The target is a lumazine-binding protein from Oxalobacteraceae.

Target sequence: MGSEKLAVKDRQEILHIIDNYFQGIWEGDVAVLQSCFHPDTELFGEVRGQPYRKHLADYLDGVAARKSPQAAGEECRMRIVSIDVSHTVAMAKVSVPILGFNYVDYLSLVKLDEGWRIVSKVLSDVPA

Starting nanobody binder, numbered sequentially along the chain: DVQLVESGGGLVQPGGSLRLSCAYSGSISSIGLMDWYRQAPGKERELVAGIARLKYSPADSTNYADSVKGRFTISRDSAKNTVYLQMNSLKPEDTAVYYCNALVLSGGKYYSYWGQGTQVTVSS

All structures and binding effects here are computed predictions, which only experiments could confirm.

## Trial 1: Position 112

With Ser112 to Asp in place in the binder's CDR3 loop, predicted binding is stronger than for the starting design. The serine donates or accepts a hydrogen bond at target Gln12, whereas the aspartate only grazes target Ser3, Glu4, Lys5 and Ala7. The binder also repositions: its Ile31 reaches target His16, and its Leu54 meets target Phe22 and Ile80. In exchange, binder Tyr110 leaves His16, Trp114 leaves Val8, and Ser61 loses its hydrogen bond to the Ile80 backbone.

The benefit may come from burying more nonpolar surface around Leu54, since the aspartate itself does little. This variant becomes the parent sequence, the best design so far and the basis for further substitutions.

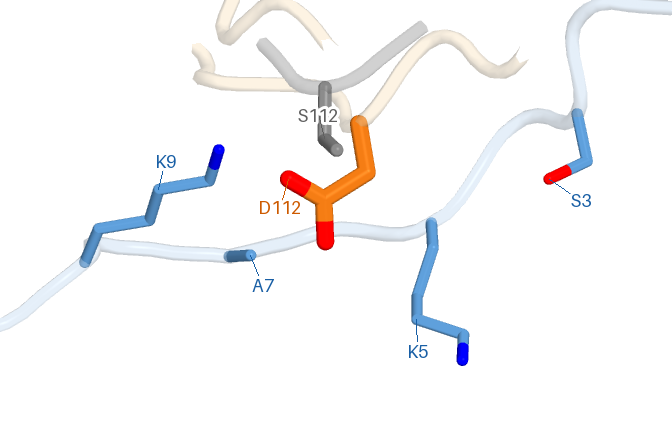
Ser112 to Asp near target Ser3, Lys5, Ala7 and Lys9, with the old binder laid onto the new pose, the old side chain gray, the new one orange and target residues blue. The close-ups each come from a single predicted structure, whose polar contacts are dashed; the text follows the consensus of the predictions, so the two can differ.

## Trial 2: Positions 56, 108 and 110

Tyr56 to Met, Gly108 to Arg and Tyr110 to Pro together are predicted to reduce binding greatly. The variant cannot be placed reliably on the target, so its contacts are unknown. In the parent sequence, Tyr56 of CDR2 rests against target Phe22, Gln23, Trp26 and Glu27, and hydrogen-bonds to Glu27 and, through its backbone, to Asp19. In CDR3, Tyr110 touches target Gln12 and Gly108 has no lasting partner. Tyr56 has the most to lose, but a combined change cannot assign blame. The parent sequence is retained.

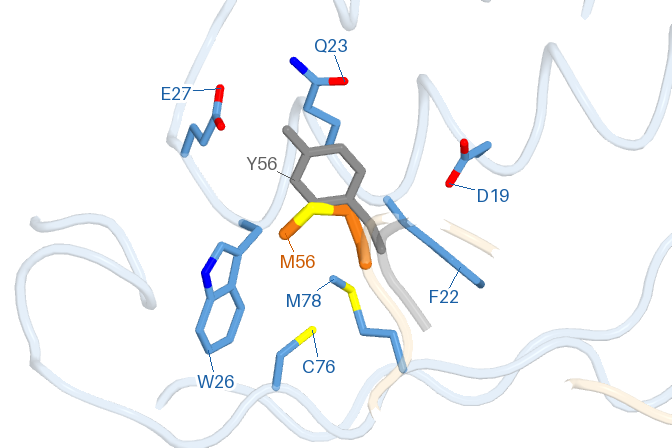
Tyr56 to Met among target Asp19, Phe22, Gln23, Trp26 and Glu27.

## Trial 3: Position 108

If Gly108 to Arg is made alone, predicted affinity decreases sharply. Neither residue holds a contact with the target, yet the binder moves, losing the recently gained contacts of Ile31 with target His16 and Leu54 with target Phe22. Glycine permits backbone angles that other residues resist, so the effect may pass through the shape of this particular CDR3 loop. The substitution is set aside.

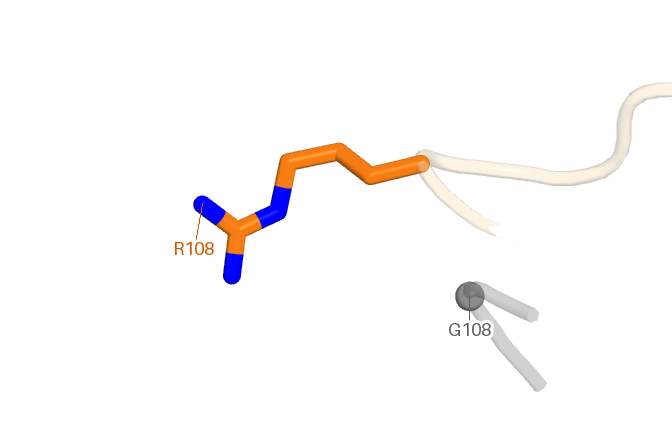
Gly108 to Arg, with the old binder laid onto the new pose and no target residue close enough to draw.

## Trial 4: Position 56

For the Tyr56 to Met variant, binding probably deteriorates severely. No dependable complex emerges, so this substitution alone suffices to reproduce the result of trial 2. Methionine is hydrophobic, but it has neither a flat ring to lay against target Phe22 and Trp26 nor a hydroxyl to offer Glu27. Hydrophobicity by itself appears insufficient here, and Tyr56 stays.

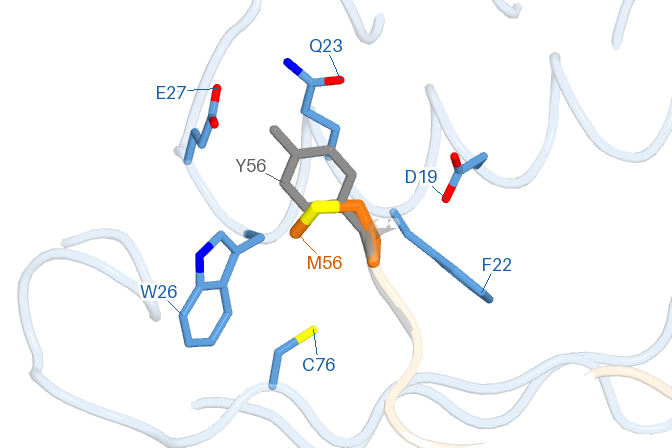
Tyr56 to Met beside target Phe22, Gln23, Trp26 and Glu27.

## Trial 5: Position 107

According to the model, Gly107 to Lys likely diminishes binding. This CDR3 position stays clear of the target with either residue, but the binder settles differently. Its Arg45 lies against target Glu4, Tyr110 returns to His16, and Ser61 regains its bond to the Ile80 backbone. Meanwhile, binder Ile31 and Leu54 part from His16 and Phe22, and the Lys55 backbone releases target Asp19. As in trial 3, the cost seems indirect, accompanying a partial reversal of the movement in trial 1. The parent sequence is unchanged.

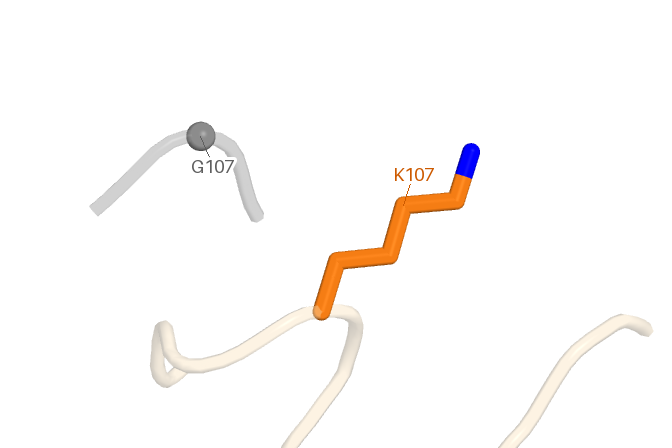
Gly107 to Lys, with the old binder laid onto the new pose and no target residue within drawing range.

## Trial 6: Position 56

With Tyr56 to Lys in place, predicted binding is far weaker than for the parent sequence. Lysine could in principle form a salt bridge with target Glu27, but the model finds no convincing way to dock the variant. A slender, charged chain is probably a poor replacement for a ring beside target Phe22 and Trp26. The tyrosine is kept.

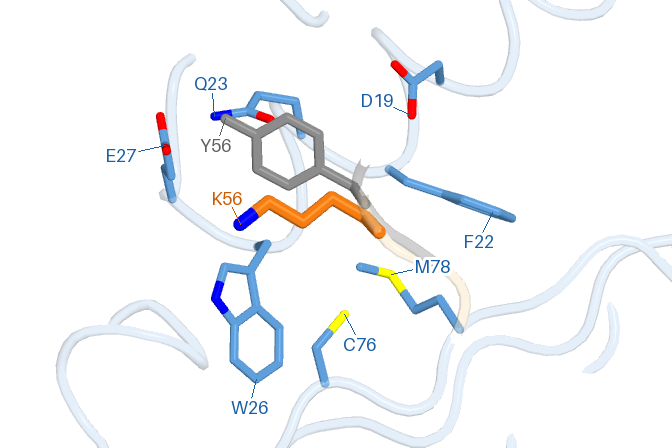
Tyr56 to Lys among target Asp19, Phe22, Trp26 and Glu27.

## Trial 7: Positions 54, 55 and 58

Combining Leu54 to Ile, Lys55 to Leu and Pro58 to Arg in CDR2 is predicted to reduce binding drastically. In the parent sequence, Leu54 contacts target Asp19, Phe22 and Ile80, the Lys55 backbone bonds to Asp19, and Pro58 lies against target Arg77. The variant has no trustworthy placement to compare. Isoleucine branches closer to the backbone than leucine, and Arg58 both removes a rigid proline and could bring like charges together. Any of the changes might be responsible, and none is kept.

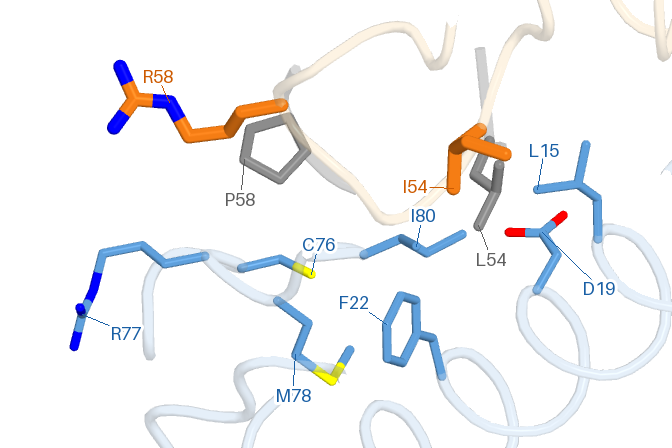
Leu54 to Ile and Pro58 to Arg near target Asp19, Phe22, Arg77 and Ile80.

## Trial 8: Positions 30, 110 and 113

If Ser30 to Leu, Tyr110 to Phe and Tyr113 to Asn are made together, affinity will probably decrease. Ser30 in CDR1 brushes target His16, while the leucine finds no stable partner. Position 110 loses its hydroxyl and moves from target Gln12 to His16, and position 113 makes no persistent contact before or after. These small differences do not clearly explain the loss, and the parent sequence stands.

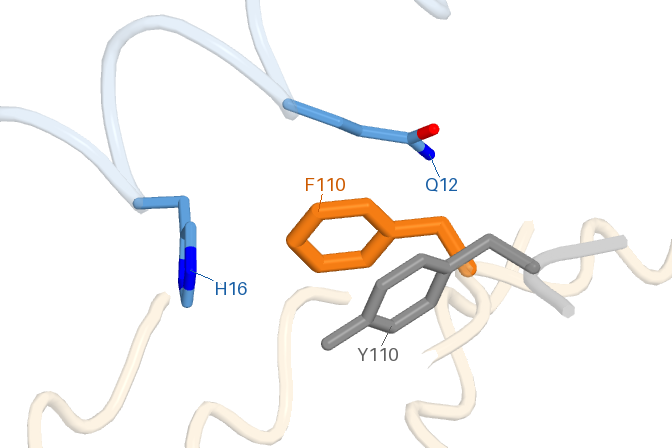
Tyr110 to Phe near target Gln12 and His16, with the old binder laid onto the new pose.

## Trial 9: Positions 103, 108 and 110

For the variant with Leu103 to Phe, Gly108 to Arg and Tyr110 to Pro, binding probably improves. Leu103 in CDR3 touches target Lys9 and Gln12, whereas the larger phenylalanine spans Gln12 and the nonpolar Leu15. Pro110 lies against target His16 instead of Gln12, and Arg108 remains out of contact.

The binder readjusts as well. Its Leu54 gains target Leu15, Tyr56 gains Cys76, and Ser61 bonds to the Ile80 backbone again. Binder Ile31 leaves His16, and the backbones of Lys55 and Tyr56 let go of Asp19.

Better coverage of Leu15 and a loop stiffened by proline are plausible explanations, but no substitution can be credited individually. Arg108 is very costly alone in trial 3, so its effect may depend on its neighbors or be outweighed by them. All three join Asp112 in the new parent sequence.

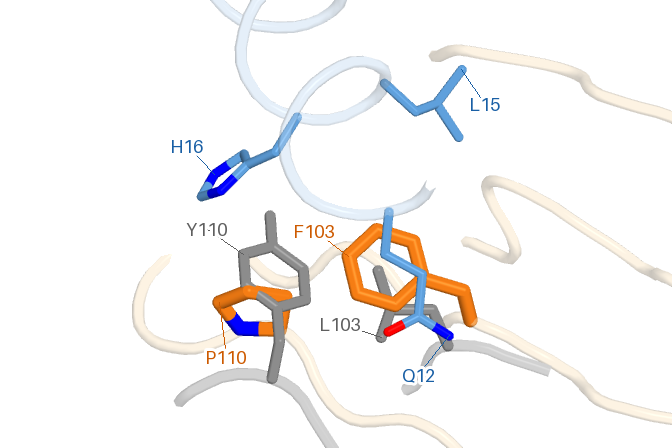
Leu103 to Phe and Tyr110 to Pro near target Gln12, Leu15 and His16, with the old binder laid onto the new pose.

## Trial 10: Positions 50, 56 and 101

The model suggests that Gly50 to Tyr, Tyr56 to Gln and Asn101 to Leu together greatly diminish binding. No reliable arrangement is found. In the parent sequence, Gly50 of CDR2 just reaches target Arg11, Asn101 of CDR3 hydrogen-bonds to target Gln12, and Tyr56 now extends to Cys76 and Met78. A bulky residue at 50 could crowd the interface, and leucine cannot supply the asparagine's side-chain hydrogen bond. Losing the Tyr56 ring may be enough regardless, and the set is discarded.

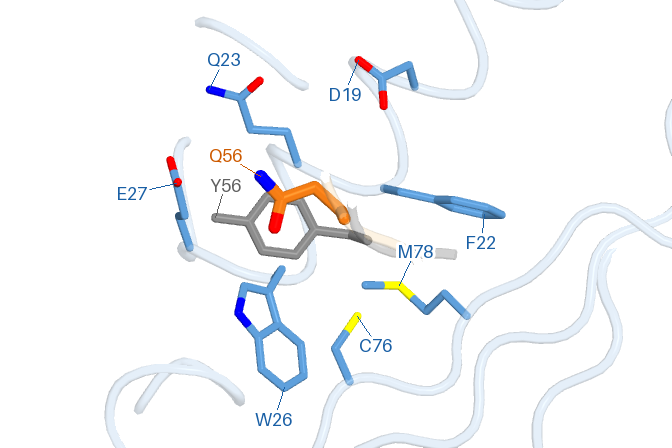
Tyr56 to Gln beside target Phe22, Trp26, Glu27, Cys76 and Met78.

## Trial 11: Position 54

With Leu54 to Met in place, modelled binding is much weaker than for the parent sequence. Leucine nestles among target Leu15, Ile18, Asp19, Phe22 and Ile80, while methionine keeps only Asp19 and Ile80. Binder Tyr56 also loses Cys76, Phe103 loses Leu15, and Asn101 loses its bond to Gln12. Renewed contacts of binder Lys55 with Asp19 and Pro58 with Arg77 evidently do not compensate. Leucine's forked tip seems to fill this mostly hydrophobic patch better than an unbranched chain, so Leu54 stays.

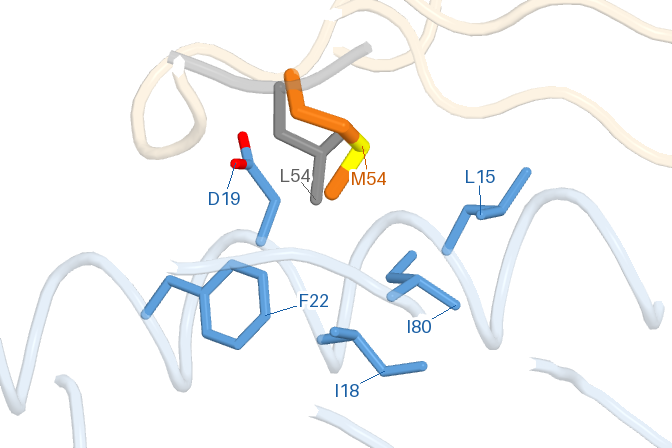
Leu54 to Met among target Leu15, Ile18, Asp19, Phe22 and Ile80.

## Trial 12: Position 57

Ser57 to Leu, in CDR2, is predicted to reduce binding substantially. The serine touches target Phe22 and hydrogen-bonds to the backbone of Met78 and Ile80. The leucine binds in a different overall orientation, contacting target Leu15, Asp19, Phe22 and Ile80, with a backbone bond to Asp19. It thus occupies much of the patch that Leu54 fills in the parent sequence. Added hydrophobic bulk apparently cannot replace a small polar residue that anchors the loop to the target's backbone, and Ser57 is retained.

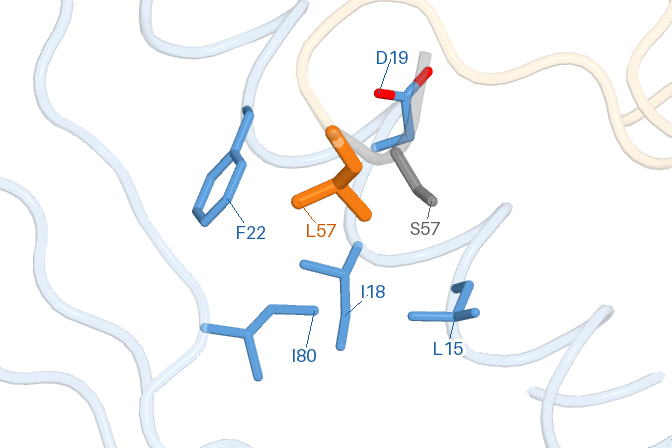
Ser57 to Leu near target Leu15, Asp19, Phe22 and Ile80, with the old binder laid onto the new pose.

## Trial 13: Position 107

If Gly107 to Lys is made in the current parent sequence, affinity will probably stay about the same. Again, neither residue engages the target steadily. Binder Tyr56 gains a hydrogen bond to target Gln70, while Leu54 loses Ile80. The contrast with trial 5 suggests that the remodelled CDR3 tolerates the lysine better, but with no advantage it is not adopted.

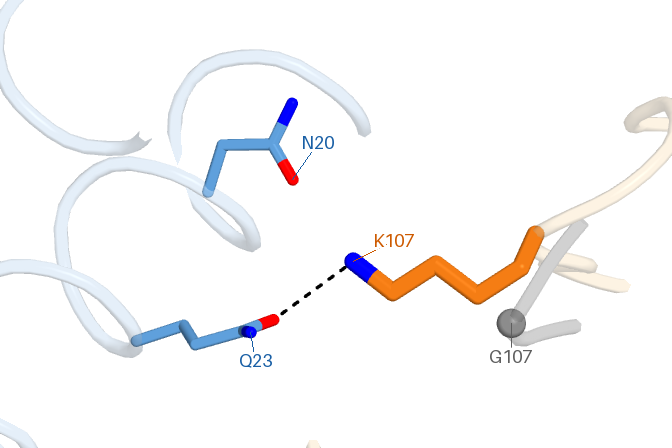
Gly107 to Lys with target Asn20 and Gln23.

## Trial 14: Positions 33, 56 and 103

For the variant with Leu33 to Met, Tyr56 to Gln and Phe103 to Met, binding probably deteriorates steeply. The model cannot settle on a bound position. In the parent sequence, Leu33 of CDR1 contacts target Arg11 and Leu15, Phe103 covers Gln12 and Leu15, and Tyr56 sits against Phe22 and Trp26. Each gives way to a flexible chain that may fit less snugly, though their separate effects are unknown. None is carried forward.

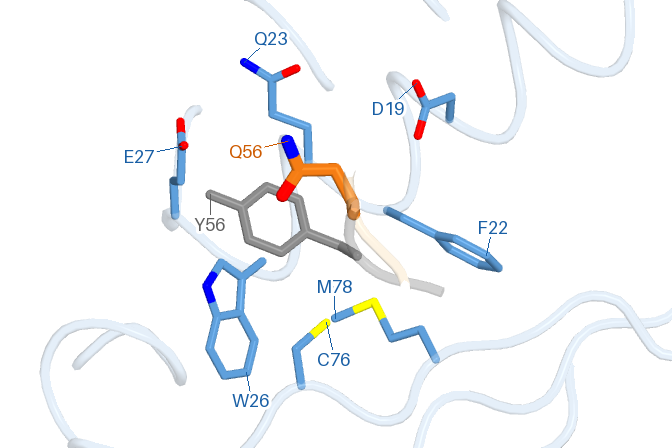
Tyr56 to Gln near target Phe22, Gln23, Trp26 and Glu27.

## Trial 15: Position 56

By the model's estimate, Tyr56 to Met likely diminishes binding severely in this parent sequence too. The tyrosine contacts target Phe22, Gln23, Trp26, Glu27, Cys76 and Met78 and hydrogen-bonds to Glu27, while the methionine variant yields no credible complex. The CDR3 changes therefore do not appear to relieve the dependence on this residue, and it stays.

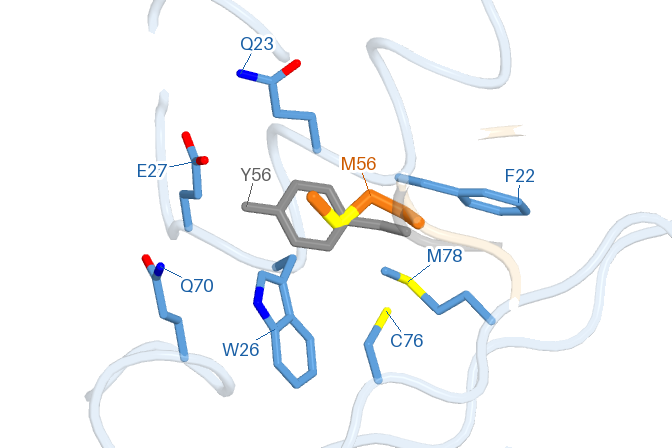
Tyr56 to Met among target Phe22, Trp26, Glu27, Gln70, Cys76 and Met78.

## What the target favors

The best design is that of trial 9, carrying Leu103 to Phe, Gly108 to Arg, Tyr110 to Pro and Ser112 to Asp. Its predicted binding is far better than that of the starting design, with moderate confidence in the modelled interface.

Final sequence: DVQLVESGGGLVQPGGSLRLSCAYSGSISSIGLMDWYRQAPGKERELVAGIARLKYSPADSTNYADSVKGRFTISRDSAKNTVYLQMNSLKPEDTAVYYCNAFVLSGRKPYDYWGQGTQVTVSS

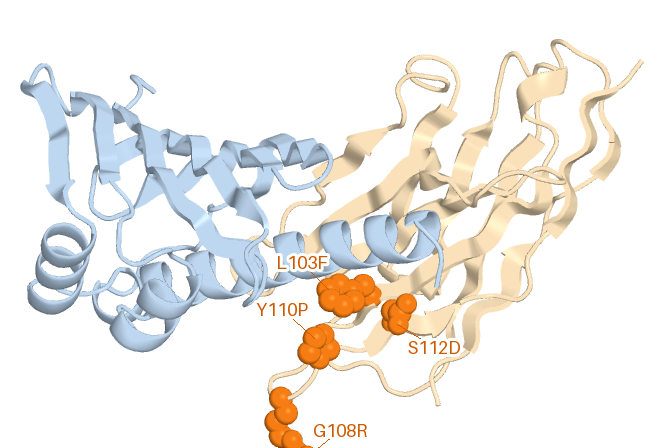
The whole final complex, with the target pale blue, the binder pale orange and side chains that differ from the start as orange spheres.

The predictions favor a closely fitted CDR2. Binder position 56 prefers tyrosine, with a ring for target Phe22 and Trp26 and a hydroxyl for Glu27. Position 54 prefers leucine for the patch formed by target Leu15, Ile18, Phe22 and Ile80. Position 57 suits a small hydrogen-bonding residue facing the backbone of Met78 and Ile80.

In CDR3, the favored combination places Phe103 over target Gln12 and Leu15, Pro110 against His16, and Asp112 against Gln12, which also hydrogen-bonds to binder Asn101. Binder Leu33 helps cover Leu15. Salt bridges from binder Asp35 to target Arg11 and binder Arg45 to target Glu4 appear in both the starting and final models, although no trial tests them.

The predictions argue against flexible replacements for Tyr56 or Leu54 and against hydrophobic bulk at 57. They also call for caution in replacing the glycines at 107 and 108, which make no steady target contact yet can alter how the whole binder sits, with results that vary with the surrounding loop.